Designing a minibinder against protein N-terminal glutamine amidohydrolase

The surface this binder covered on protein N-terminal glutamine amidohydrolase was made mostly of loops, with small contributions from strand and helix. It offered a patch of aromatic and aliphatic side chains, some exposed backbone and a group of aspartates. Every structure and binding effect I describe was predicted by computation, and none was measured.

The target sequence was: MSNIIPKREKCVYTSCYCEENIWKLCEHVKHTHPEEIDCFYIVFISNKNKTIPIWMQRAADNPNDAVVWDYHVILVQKSTSSSFVYDLDTLLSFPCPFDEYAEKALGQENRFQKKYIRYFRVIPAKIFLETFASDRSHMFSDGEWKMPPPDYPCIKTEECTNNLDDFISMDPRIKHGEVFVLKDFVHHFSSFHS

The starting binder, 80 residues long, was: GLTEEQRIEYQHFKRDLRQLRNGEDPEEIRKFLKENKERAEEIEKLVDSLLRFEEFRKENPGDIKLYELVREIARELKKQ

Predicted starting complex, target first:
Amino acid sequence: MSNIIPKREKCVYTSCYCEENIWKLCEHVKHTHPEEIDCFYIVFISNKNKTIPIWMQRAADNPNDAVVWDYHVILVQKSTSSSFVYDLDTLLSFPCPFDEYAEKALGQENRFQKKYIRYFRVIPAKIFLETFASDRSHMFSDGEWKMPPPDYPCIKTEECTNNLDDFISMDPRIKHGEVFVLKDFVHHFSSFHS
Amino acid sequence: GLTEEQRIEYQHFKRDLRQLRNGEDPEEIRKFLKENKERAEEIEKLVDSLLRFEEFRKENPGDIKLYELVREIARELKKQ
């Protein structure tokens, strides 16, 4: 197993554009280590209410507080022995062992209200690179940007200029990838299978 | 102390308040609570609980006045 992702400080990063930050990581892998791209999965984390708590986030007022995102996007490198999470907004390591991220950043949902239950859309990186497009319209309102956009042009395909909402949606009938609840997501990537 | 569920609800509440143009304006708070009527009772209970904890007040002195205002408005809307 090799470490093919740049150090965190060298990654392309624009605050509040997590889907594009992860897209640029996947682009880097495809260009520099194309034989490794099949080990990588993009994960959109969200729910119907757009209220998903994640811990160990740089955006938190205090390190132990959750951040309640509308959605969040991470990258998972799957391996036969162990998997790793790349979350550019985490206070945990980069990469972070999957089991550690699941324990410390995601936690358990046993006592959560329904509106805070999280769903995970898991997409192969190759498919994400071939299909994802965003015109950044979700960040532009009343003639103003909610947050400054990335310096590079909008990500688009020949067929599409904006399908971000499809990836954020947790409706399993919408392409692409597969939608998991927390237990099944952890089972899919955990080192343990019993 | 606060339960983990209460801490999540608090962070959710803070996120929503930060989206208000002026989070201390009574009219903006009233609008927010009306648009979230089903949730307004939960918000009132949460804020009431937070204001009763001495540790919360010590750690968040700048938030006390805001949360008292939110509680007052939520109670007014409940009476309607």

The binder made contact mainly through its first helix. Its Ile8 sat against the target's Pro53, Trp55, Phe112 and Tyr116, and its His12 against Thr51, Val68 and Tyr116. Further along, binder Arg15 reached the target's backbone, while Lys14 and Arg18 paired with target Asp61. Each new design was made from the best so far, which I'll call the working design.

With phenylalanine in place of the binder's Gln11, the predicted verdict for binding was severe impairment. The glutamine, on the first helix, had leaned on target Asp65 and hydrogen-bonded to it. Phenylalanine could not offer that bond, and the design found no reliable placement on the target.

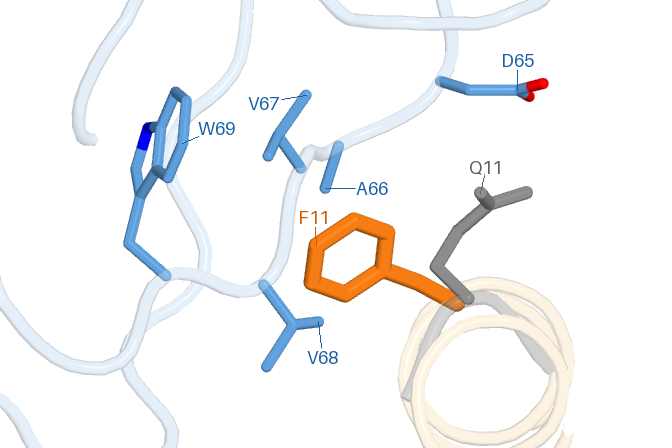
Phenylalanine (orange) in place of Gln11 (gray), overlaid on the earlier pose, with target residues Asp65 to Trp69 in blue. The close-ups each come from a single predicted structure, whose polar contacts are dashed; only those that persist from model to model count as bonds in the text.

Leucine in place of Gln11 was, by prediction, strongly unfavorable for binding. Again no dependable pose emerged. Since leucine has no ring, I inferred that the trouble was probably a nonpolar group beside the target's charged Asp65.

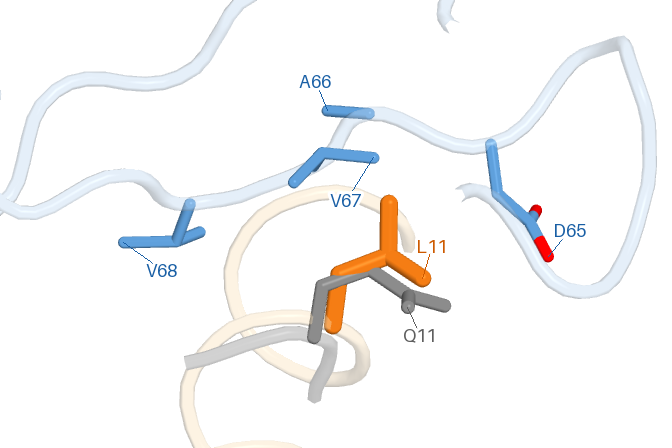
Leucine in place of Gln11, overlaid on the earlier pose, with target Asp65 to Val68.

The next design carried alanine in place of Glu4, aspartate in place of Glu9 and isoleucine in place of Arg15. It was predicted to be much the weaker binder. The original first-helix residues had met the target at Trp55, at Gln113 and Tyr116, and at Lys50 and Val68, respectively. With the new pose uncertain, no single swap could be blamed.

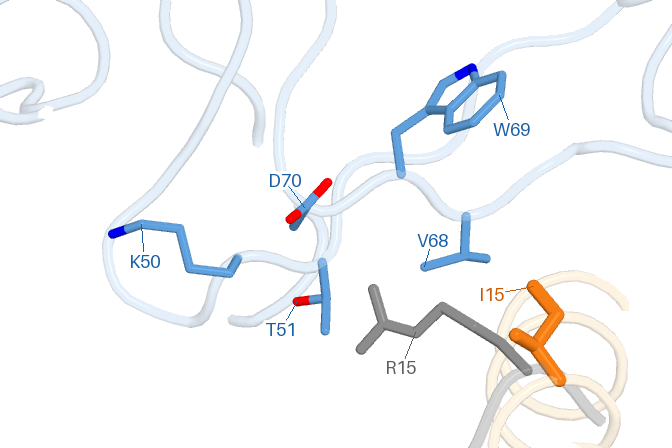
Isoleucine in place of Arg15, overlaid on the earlier pose, with target Lys50, Val68 and Asp70.

With tyrosine in place of Glu5 and valine in place of Glu9, the modelled interaction was heavily disfavored. Both glutamates had hydrogen-bonded to target Gln113. Losing those partners may have mattered, but there was no trustworthy complex to inspect.

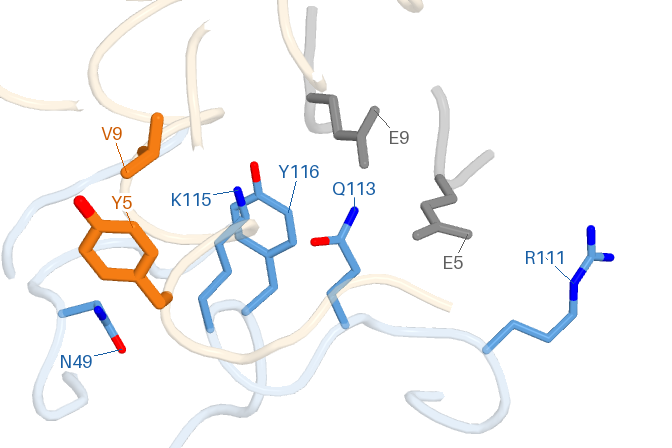
Tyrosine in place of Glu5 and valine in place of Glu9, overlaid on the earlier pose, with target Gln113 and Tyr116.

I'd call asparagine in place of Glu5, glutamate in place of Lys45 and methionine in place of Phe53 a big winner for predicted binding. Binder Asn5 hydrogen-bonded to the backbone of target Arg111 and Gln113 and rested against Phe112 and Gln113, although binder Glu9 lost its contacts. A short, neutral amide plausibly suited that loop. Binder positions 45, in the third helix, and 53, in a loop, made no lasting contact before or after, but could have helped indirectly. All three swaps entered the working design.

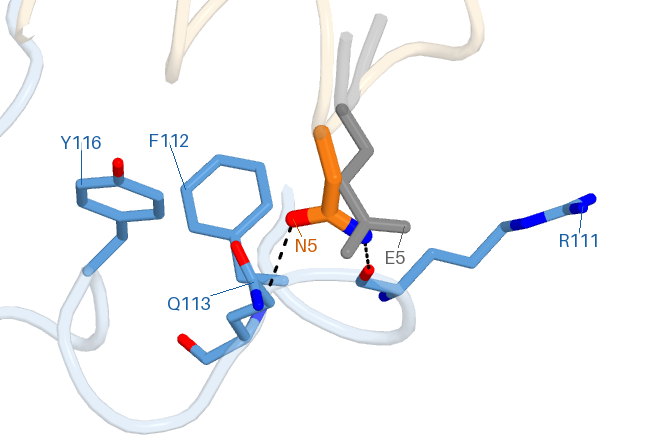
Asparagine in place of Glu5, with target Arg111, Phe112 and Gln113.

With alanine in place of both Gln11 and Lys14, and valine in place of Arg15, the computed verdict was a large impairment. These small side chains could not reproduce Lys14's salt bridge to target Asp61 or Arg15's bonds to the target backbone, and the binder could not be placed with confidence.

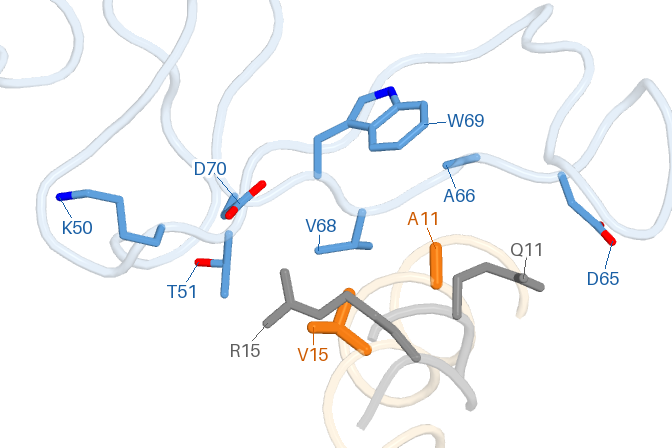
Valine in place of Arg15 and alanine in place of Gln11, overlaid on the earlier pose, with target Lys50, Asp65 and Val68.

Tyrosine in place of His12, with arginine in place of Glu42, was unfavorable for predicted binding. Tyrosine kept the histidine's packing but lost its hydrogen bond to target Tyr116. On the third helix, Glu42 had bonded to target Gln113 and paired with Lys115, whereas arginine brought a positive charge near that lysine. Either change could have been responsible.

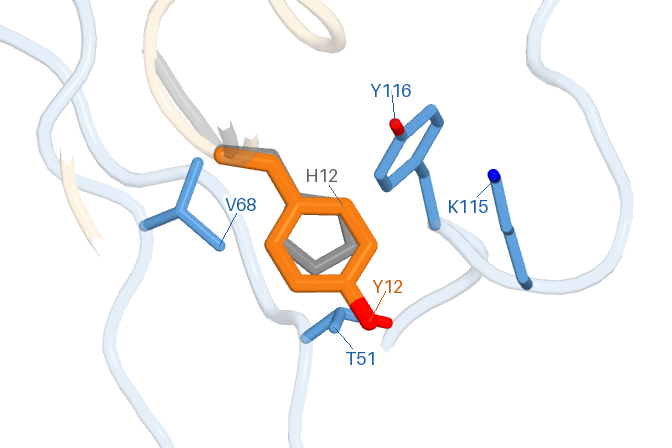
Tyrosine in place of His12, with target Thr51, Val68 and Tyr116.

A design with tyrosine in place of Asn5 and glutamate in place of Ile8 came out as by far the weaker binder in the prediction. It had no convincing pose. Putting a charge into the target's hydrophobic patch was a likely cost, though the asparagine that had bonded to the target backbone was gone too.

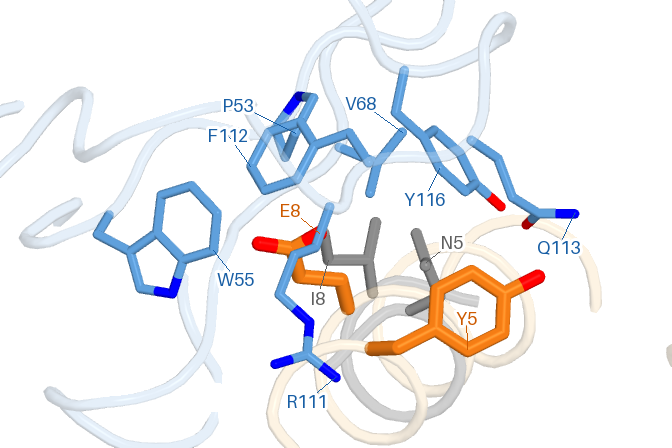
Glutamate in place of Ile8 and tyrosine in place of Asn5, overlaid on the earlier pose, with target Trp55, Phe112 and Gln113.

With valine in place of Glu4 and arginine in place of Gln19, the modelled interaction was favored. Valine lay against target Phe112, as the glutamate had. Where Gln19 had lacked a regular partner, Arg19 formed a salt bridge with target Asp70, and binder Arg15 joined it. That pairing was an appealing explanation, although the swaps were not tested separately. Both were carried forward.

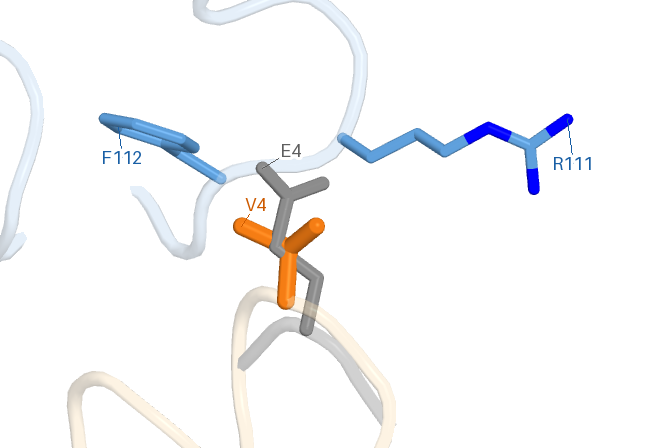
Valine in place of Glu4, with target Arg111 and Phe112.

I'd call methionine in place of Leu20, with alanine in place of Pro61, neutral for predicted binding. These binder positions, in a loop and the fifth helix, had no consistent target contact in either form. The working design stayed as it was.

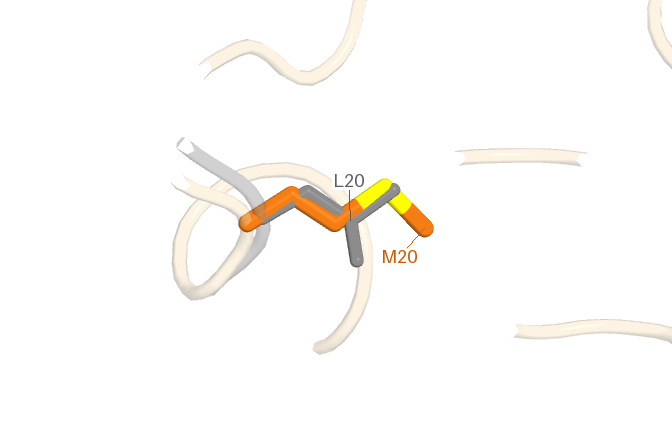
Methionine in place of Leu20, with no target residue near enough to draw.

When alanine went in place of His12 and tryptophan in place of Arg15, the predicted verdict was severe impairment. Alanine reached only target Val68, giving up Thr51 and Tyr116. Tryptophan held none of the arginine's contacts, and binder Arg19 lost target Asp70. New bonds from binder Glu9 to target Lys115 and Tyr116 apparently did not compensate.

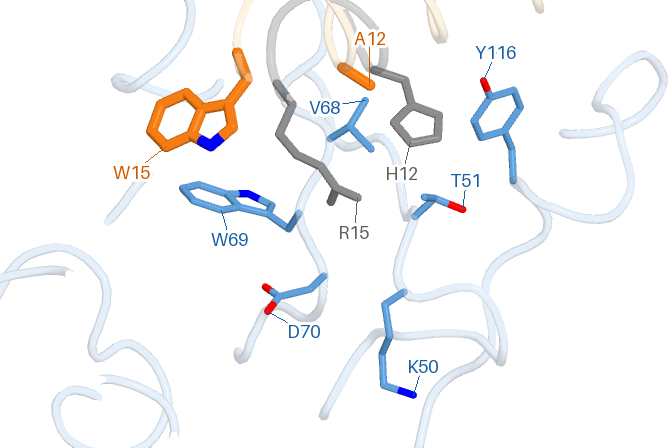
Tryptophan in place of Arg15 and alanine in place of His12, with target Thr51, Val68, Asp70 and Tyr116.

Tryptophan in place of Asn5, with valine in place of Gln11, was computed to be unfavorable. Tryptophan still touched target Gln113 but lost the backbone bond. Valine extended the packing from target Asp65 to Val67 and Val68, so broader contact alone did not make a better design.

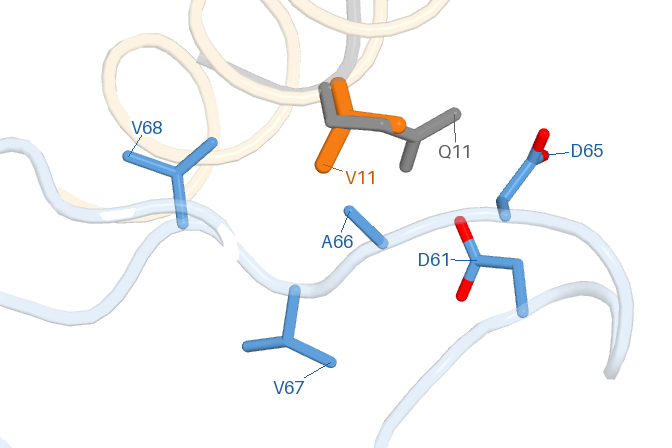
Valine in place of Gln11, with target Asp65, Val67 and Val68.

The design with leucine in place of Asn5 and tryptophan in place of Glu42 was predicted to be the weaker binder. Leucine lay against target Gln113 and Tyr116 without the asparagine's hydrogen bond. Tryptophan gave up the salt bridge to target Lys115 and only grazed the surface. Trading polar partners for hydrophobic bulk seemed a poor exchange here.

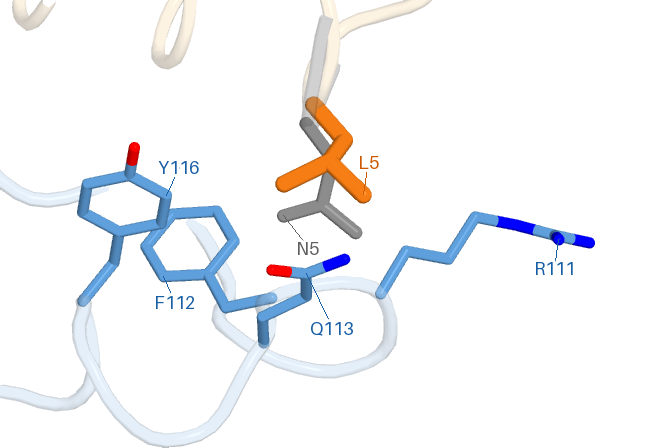
Leucine in place of Asn5, with target Gln113 and Tyr116.

With valine in place of Ile8 and glutamine in place of Arg19, the modelled interaction was disfavored. Valine met the same target residues as isoleucine, perhaps less snugly, while binder positions 15 and 19 both lost target Asp70. This supported a role for Arg19 without isolating it.

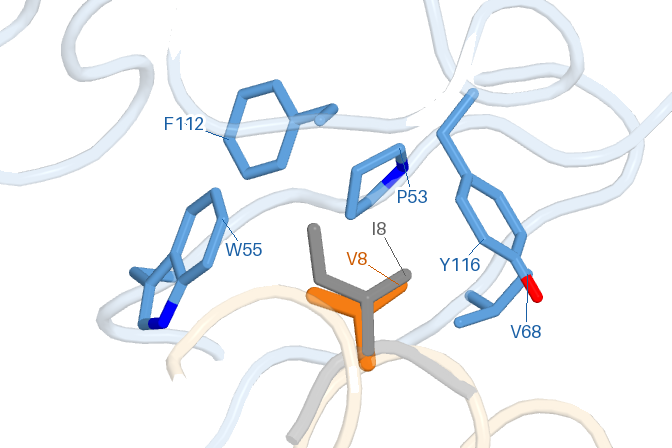
Valine in place of Ile8, with target Pro53, Trp55, Phe112 and Tyr116.

I'd call proline in place of Gly23 neutral for expected binding. Neither residue engaged the target from this binder loop, and the swap was not kept.

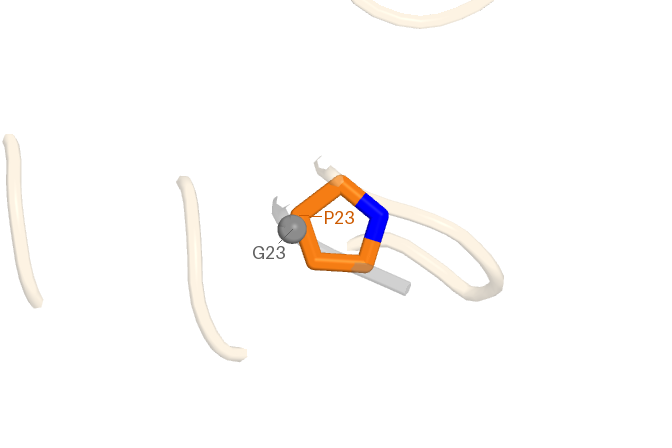
Proline in place of Gly23, with no target residue near enough to draw.

With tyrosine alone in place of Arg15, the computed verdict was a large impairment. The arginine had bonded to the backbone of target Lys50 and Val68 and paired with Asp70, while tyrosine found no stable partner. Binder His12 also lost target Thr51 and Tyr116, which suggested that the arginine had helped to seat the helix.

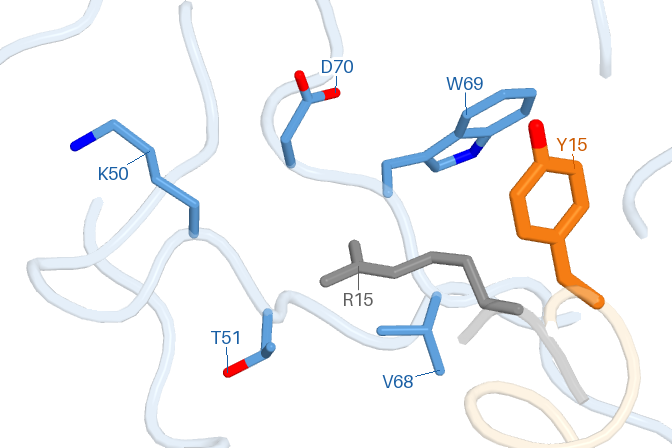
Tyrosine in place of Arg15, with target Lys50, Val68 and Asp70.

Phenylalanine in place of Arg15 was strongly unfavorable for predicted binding. The same contacts disappeared, including those of binder His12. I inferred that this site called for arginine's reach, charge and hydrogen-bond donors, a combination that none of its replacements had offered.

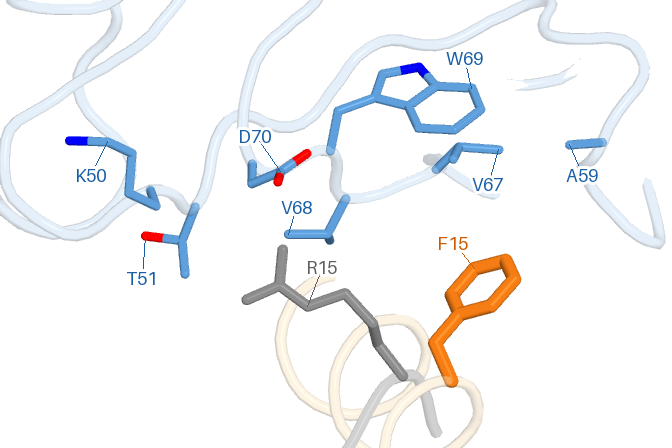
Phenylalanine in place of Arg15, with target Lys50, Val68 and Asp70.

A design with serine in place of Arg7 was built from the working design and was predicted to be the stronger binder. Neither side chain at this first-helix position kept up contact with the target, so the contacts did not explain the gain. The swap was kept.

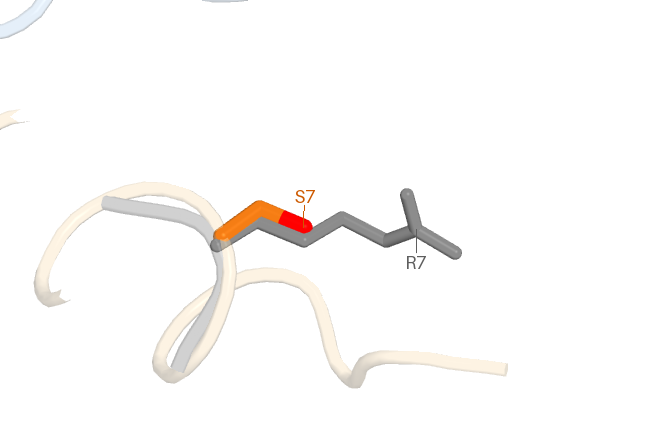
Serine in place of Arg7, with no target residue near enough to draw.

That design was the best overall, with a confidently modelled interface and far better predicted binding than the start. It carried Val4, Asn5, Ser7, Arg19, Glu45 and Met53.

Its sequence was: GLTVNQSIEYQHFKRDLRRLRNGEDPEEIRKFLKENKERAEEIEELVDSLLRMEEFRKENPGDIKLYELVREIARELKKQ

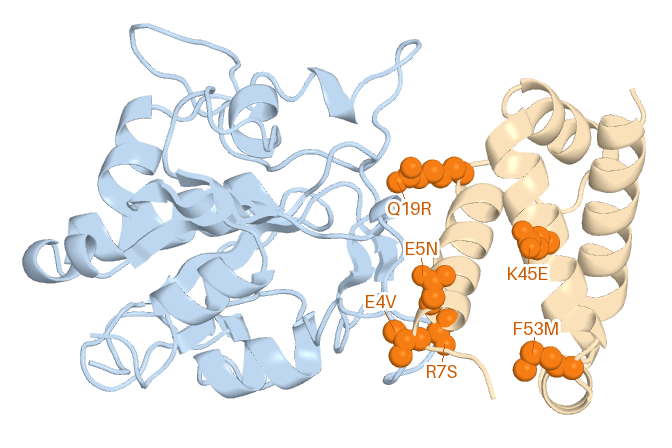
The whole final complex, with the target pale blue, the binder pale orange and the side chains that differ from the start as orange spheres.

So what did this target want? The predictions favored a binder helix with distinct chemistry along its length. At position 5 they preferred a small amide able to bond to the backbone of target Gln113, and at 8 an isoleucine against the hydrophobic patch. They favored polar glutamine at 11 beside target Asp65, and histidine at 12, both packing against and bonding to target Tyr116. Arginine at 15 had the clearest support, linking the target's backbone and Asp70. Positive charges at 14, 18 and 19 matched the target's aspartates, and glutamate at 42 matched its Lys115. Among these positions, only 11 and 15 were tested alone. Serine at 7 was also favored, for no visible reason.

The predictions argued against aromatic or aliphatic replacements for Arg15 and nonpolar residues at 11. More tentatively, they argued against a charge at 8, bulky side chains at 5, replacing His12, and a positive or bulky residue at 42.